The target is a DUF7848 domain-containing protein from Streptomyces.

Target sequence (residues cited without a prefix): MTHRRRYRYVEMNLAPDPAADPYTVRATCLTCADQSPEPEPSQSITGQHQQAQRWCTSHAARDHPDGRHLRYTAHVTLRWLVTPAEDIGPIAP

Starting antibody Fv (heavy chain H: and light chain L:, each numbered sequentially): VH: EVQLVESGGGLVQPGGSLRLSCAASGFTIRDGDIHWVRQAPGKGLEWLGEIHPLFRVRDYADSVKGRFTISADTSKNTAYLQMNSLRAEDTAVYYCARDGDDFFLGGIDYWGQGTLVTVSS VL: DIQMTQSPSSLSASVGDRVTITCRASQDVDDNLAWYQQKPGKAPKLLIYSADTLESGVPSRFSGSGSGTDFTLTISSLQPEDFATYYCQQGFFVPQTFGQGTKVEIK

Structures and binding changes alike are computed rather than measured, with each outcome reflecting how a model rates that variant's interface.

Problem: What happens when H:F103W in CDR-H3 joins L:F92M and L:V94G in CDR-L3?

Solution: Predicted binding is reduced, and the baseline stays. H:Phe103 only grazes Gln53, but L:Phe92 and L:Val94 pack against the target's loop and hydrogen-bond to it, backbone to backbone, at Ser44 and Ser42. Glycine may loosen that pairing, though the variant has no reliable pose to confirm it.

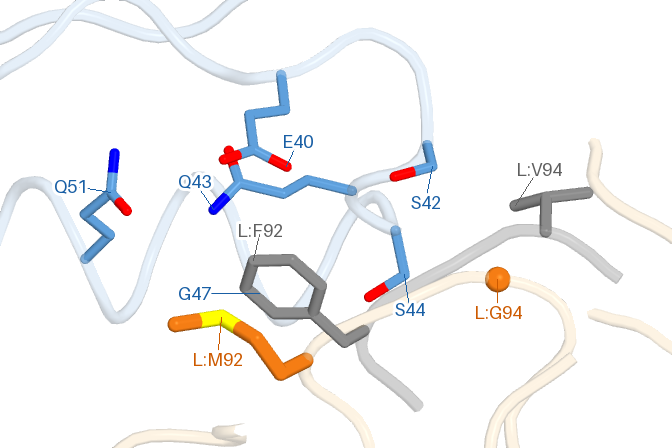
L:F92M and L:V94G near Ser42, Gln43 and Ser44, with old side chains gray, new ones orange and target residues blue. In every panel, a dashed line is a polar contact in that particular model; some don't hold up in repeat predictions, and the text doesn't count them.

Problem: How does the design respond to H:G106D in CDR-H3 with L:G91L and L:Q96F in CDR-L3?

Solution: Predicted affinity falls sharply, so the swaps are dropped. In the baseline, L:Gly91 hydrogen-bonds to Ser44 through its backbone, while H:Gly106 and L:Gln96 merely brush the target. All three replacements are larger and could crowd the interface, but the model cannot place this variant with confidence.

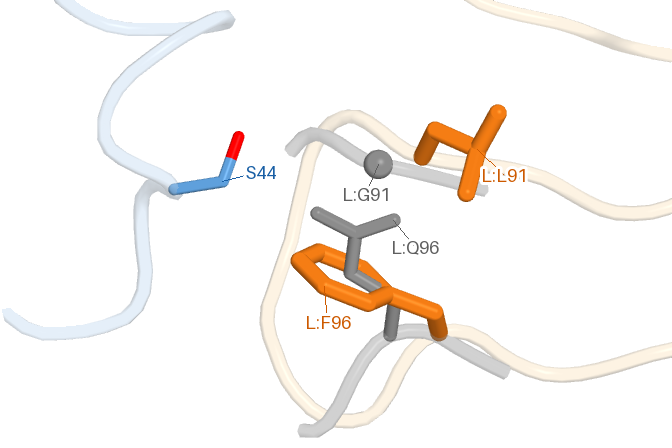
L:G91L and L:Q96F beside Ser44.

Problem: What comes of pairing H:F104R and H:G106L in CDR-H3?

Solution: The variant ranks lower and is set aside. H:Phe104 rests on Thr46 and His49 of the target's helix, with a backbone hydrogen bond to Gln50. A charged arginine may suit that surface poorly, or leucine may need more room than glycine leaves. Without a dependable pose, both remain guesses.

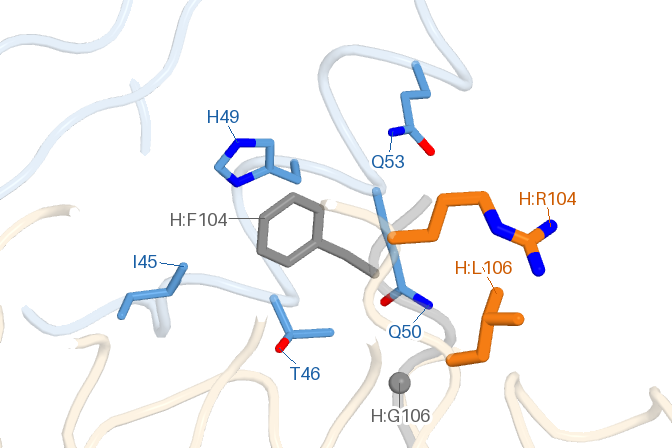
H:F104R and H:G106L laid onto the earlier design's pose, near Thr46, His49 and Gln50.

Problem: What does L:F93K do on its own in CDR-L3?

Solution: Predicted binding is essentially unchanged, and the baseline is kept. L:Phe93 skims the loop from Glu40 to Ser44, whereas lysine packs on Glu40 and Ser42 and forms a salt bridge with Glu40. The charges match, but shedding water and immobilizing a flexible side chain may cancel the benefit.

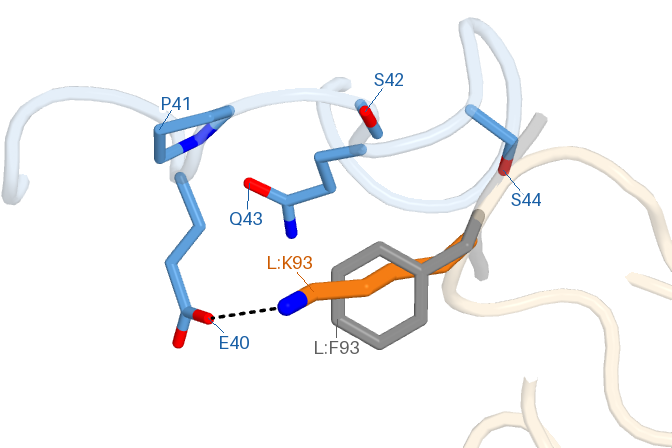
L:F93K beside the loop from Glu40 to Ser44.

Problem: And if L:F93K comes with H:F104G in CDR-H3 and L:D30G in CDR-L1?

Solution: The variant ranks about level with the baseline and is not adopted. L:Lys93 again pairs with Glu40, and position L:30 has no steady contact either way. Glycine gives up H:Phe104's packing on the helix, but H:Phe103 now packs on His49 and H:Arg56 engages Leu14, which may compensate.

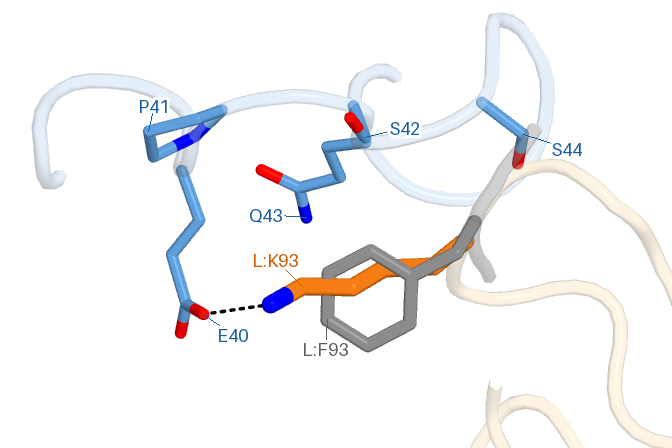
L:F93K with Glu40, Ser42 and their loop neighbors.

Problem: What is the effect of H:F55V in CDR-H2, L:S50T in CDR-L2 and L:F92P in CDR-L3?

Solution: The trio is predicted to destabilize the complex severely and is discarded. In the baseline, H:Phe55 packs on Tyr23 and Val76, L:Ser50 hydrogen-bonds to Gln50, and L:Phe92 pairs with the Ser44 backbone. Proline lacks an amide hydrogen and could disrupt that pairing, while valine has less reach than phenylalanine. No trustworthy pose emerges to test either idea.

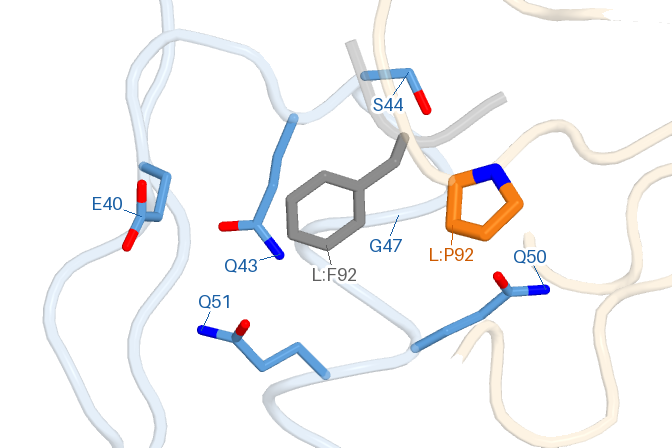
L:F92P near Gln43, Ser44 and Gly47.

Problem: How does the single swap L:D31Y in CDR-L1 fare?

Solution: Predicted binding is improved, and this variant becomes the baseline. L:Asp31's salt bridge with Arg54 gives way to tyrosine packing on the same residue. An aromatic ring can lie against arginine's flat, charged tip, and probably costs less to strip of water than aspartate. Nearby, L:Asp30 gains packing on Arg54 and L:Phe92 on Gly47.

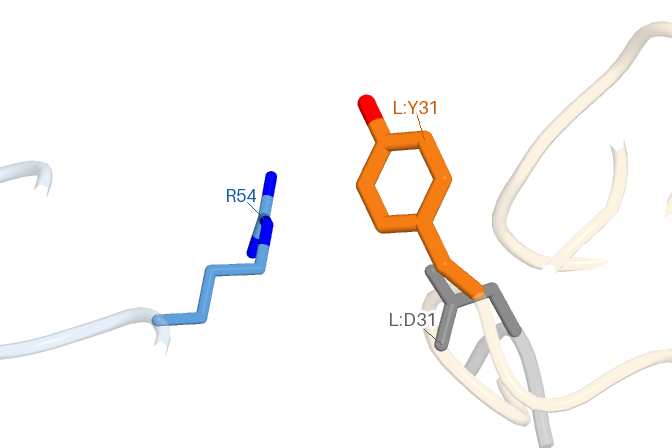
L:D31Y beside Arg54.

Problem: What follows from L:F92N and L:V94L together in CDR-L3?

Solution: Predicted affinity rises, and both swaps are carried forward. L:Asn92 trades the ring's packing on Gln43, Gly47 and Gln51 for hydrogen bonds, one to Gln43 and an extra backbone one to Ser44. L:Leu94 keeps valine's backbone pairing with Ser42 and its packing on Ser44. A small amide plausibly suits this polar loop, though neither swap is tested alone.

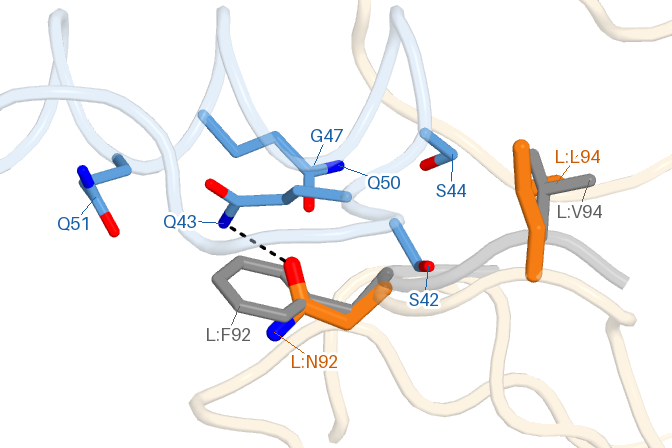
L:F92N and L:V94L along Ser42, Gln43 and Ser44.

Problem: Where does H:V57I in CDR-H2 lead when combined with H:F104P and H:L105F in CDR-H3?

Solution: The variant is superior by the score and takes over as the baseline. H:Ile57 packs on Pro22 and Tyr23, where valine was touching Ile45. H:Pro104 keeps the backbone hydrogen bond to Gln50 and nestles against Thr46, His49, Gln50 and Gln53. H:Phe105 packs on both glutamines, where leucine offered a backbone hydrogen bond.

H:Phe103 also settles onto Thr46 and His49, and L:Asn32 moves its hydrogen bond from Gln50 to Thr46. Proline may stiffen the loop so that its flanking rings cover the helix, but the credit belongs to all three swaps jointly.

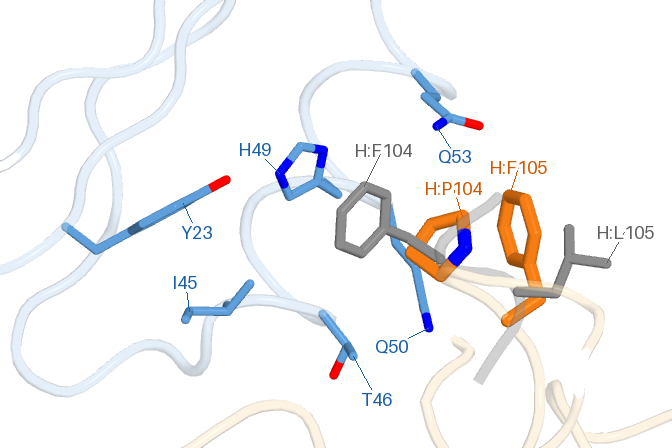
H:F104P and H:L105F against Thr46, His49, Gln50 and Gln53.

Problem: What does L:N32Y change in CDR-L1?

Solution: Predicted binding is greatly reduced, so asparagine stays. L:Asn32 hydrogen-bonds to Thr46 and packs on Gln50. Tyrosine loses the Thr46 bond, packing on Gln50 and Gln51 and bonding to the Gln51 backbone. The pose shifts, and CDR-H2 loses contacts with Leu14, Tyr23 and Ile45 while making others. The ring is probably too large for the original fit.

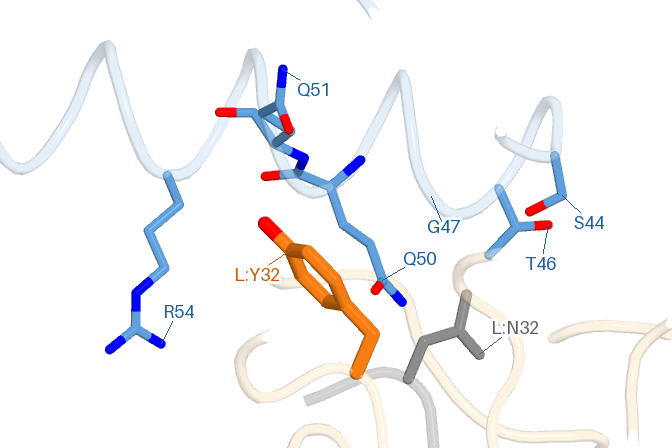
L:N32Y near Thr46, Gln50 and Gln51.

Problem: How do H:R56I in CDR-H2 and L:D30Y in CDR-L1 perform together?

Solution: The pair ranks far lower and is not kept. In the baseline, H:Arg56 hydrogen-bonds to the Leu14 backbone and L:Asp30 now forms a salt bridge with Arg54. Isoleucine instead packs on Leu14 and Trp80, and tyrosine on Gln50, Gln51 and Arg54. The added packing apparently cannot replace these two polar links.

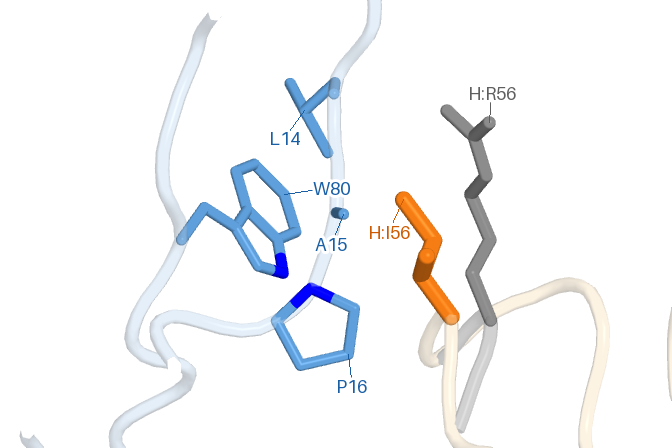
H:R56I near Leu14 and Trp80.

Problem: What results from H:P104G in CDR-H3, L:D30N in CDR-L1 and L:G91E in CDR-L3?

Solution: Predicted affinity drops steeply, leaving the baseline in place. H:Gly104 loses proline's hold on the helix, and both neighboring phenylalanines lose packing. Uncharged L:Asn30 forfeits the Arg54 salt bridge. L:Glu91 keeps the Ser44 bond and adds contacts with Thr46 and Gly47. Glycine at H:104 was tolerated earlier, so any cost here may depend on the remodeled loop or the accompanying swaps.

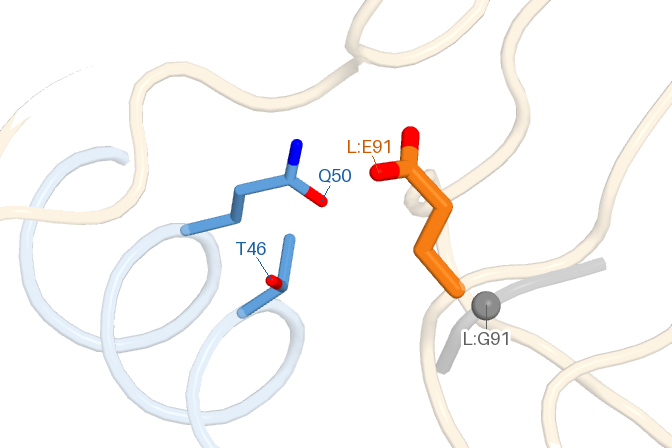
L:G91E near Thr46 and Gln50.

Problem: How does L:D30P in CDR-L1 work out alongside L:F93Y and L:L94M in CDR-L3?

Solution: The variant is far inferior by the score and is dropped. L:Pro30 loses the Arg54 salt bridge and makes no steady contact. L:Tyr93 keeps Gln43 but exchanges Glu40 for Ser42, and L:Met94 reproduces leucine's contacts. CDR-H3 also loses contacts with Thr46 and Gln50, so the cost may extend beyond the swapped sites.

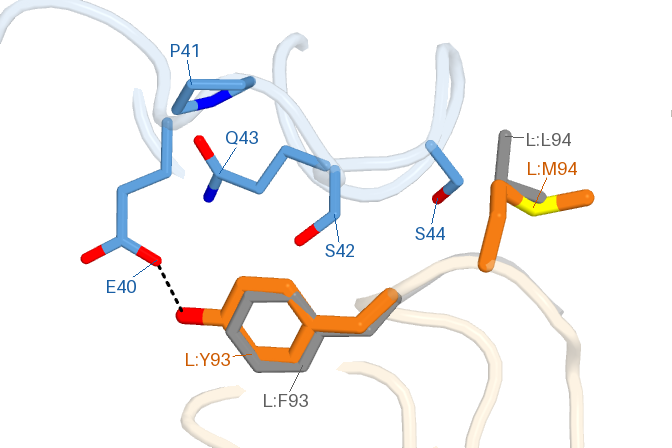
L:F93Y and L:L94M along the loop from Glu40 to Ser44.

Problem: What about H:F55I in CDR-H2, L:D30N in CDR-L1 and L:N92G in CDR-L3?

Solution: These swaps are predicted to destabilize the complex strongly, and none is retained. H:Ile55 packs on Tyr23 and Leu78, as phenylalanine does. L:Asn30 still reaches Arg54, but with a hydrogen bond in place of the salt bridge. L:Gly92 preserves the backbone bonds to Ser44 and loses the bond to Gln43. These polar losses, plus H:Pro104's lost bond to Gln50, may add up.

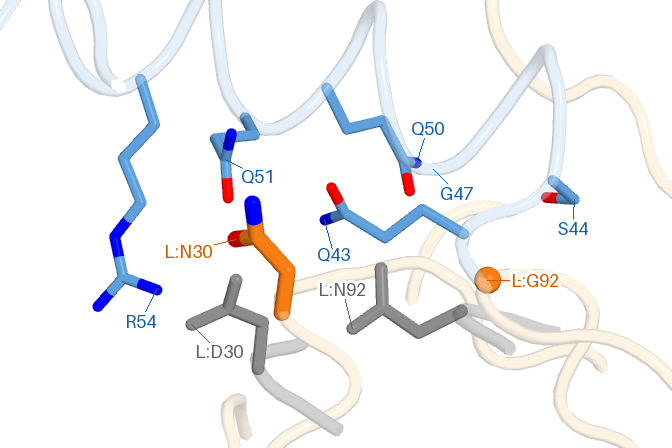
L:N92G and L:D30N near Gln43, Ser44 and Arg54.

Problem: What does one added hydroxyl, H:F55Y, do in CDR-H2?

Solution: Predicted binding is much reduced, and phenylalanine remains. H:Phe55 packs on both Tyr23 and Leu78, while tyrosine holds only Leu78. Nearby, H:His52 leaves Ile45, H:Ile57 leaves Pro22, and H:Arg56 exchanges its hydrogen bond to Leu14 for packing. The hydroxyl probably fits this largely nonpolar patch poorly and unsettles the loop.

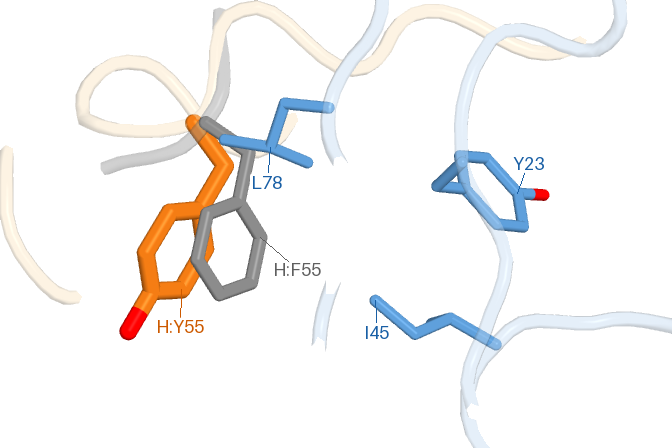
H:F55Y among Tyr23, Ile45 and Leu78.

The best design overall carries H:V57I, H:F104P, H:L105F, L:D31Y, L:F92N and L:V94L. It ranks far higher than the start, with a confidently predicted interface.

Final sequence: VH: EVQLVESGGGLVQPGGSLRLSCAASGFTIRDGDIHWVRQAPGKGLEWLGEIHPLFRIRDYADSVKGRFTISADTSKNTAYLQMNSLRAEDTAVYYCARDGDDFPFGGIDYWGQGTLVTVSS VL: DIQMTQSPSSLSASVGDRVTITCRASQDVDYNLAWYQQKPGKAPKLLIYSADTLESGVPSRFSGSGSGTDFTLTISSLQPEDFATYYCQQGNFLPQTFGQGTKVEIK

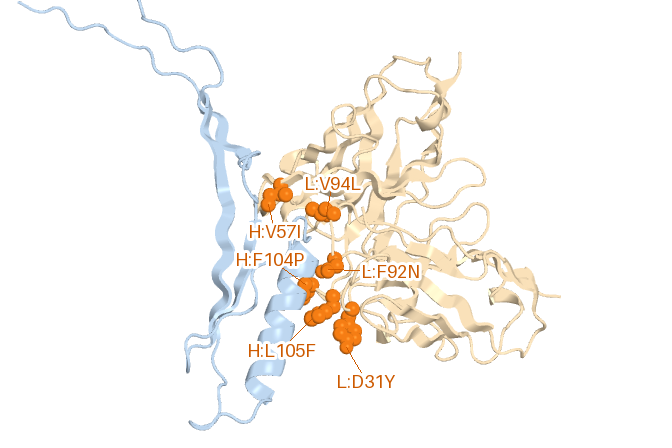
The final complex, target in pale blue and binder in pale orange, with side chains that differ from the start as orange spheres.

On the target's helix, the predictions favor rings: H:Phe103, H:Pro104 and H:Phe105 over Thr46, His49, Gln50 and Gln53, and L:Tyr31 against Arg54. Small polar residues complete that face, with L:Asn32 bonding to Thr46 and L:Asp30 pairing with Arg54. Every variant that removes this salt bridge ranks far lower, although each also carries other swaps.

Along the loop from Ser42 to Ser44, the predictions favor backbone hydrogen bonds from L:Gly91, L:Asn92 and L:Leu94, with a side-chain amide for Gln43. A salt bridge from L:93 to Glu40 brings no predicted gain. Around Pro22, Tyr23 and Leu78, they favor nonpolar H:Phe55 and H:Ile57, flanked by H:His52 on Ile45 and H:Arg56 bonding to the Leu14 backbone.

The clearest things to avoid are tyrosine at L:32 and at H:55, each costly in the predictions on its own. Proline at L:92 and larger residues in place of L:Gly91 or H:Gly106 also look unfavorable, though only combined swaps test them.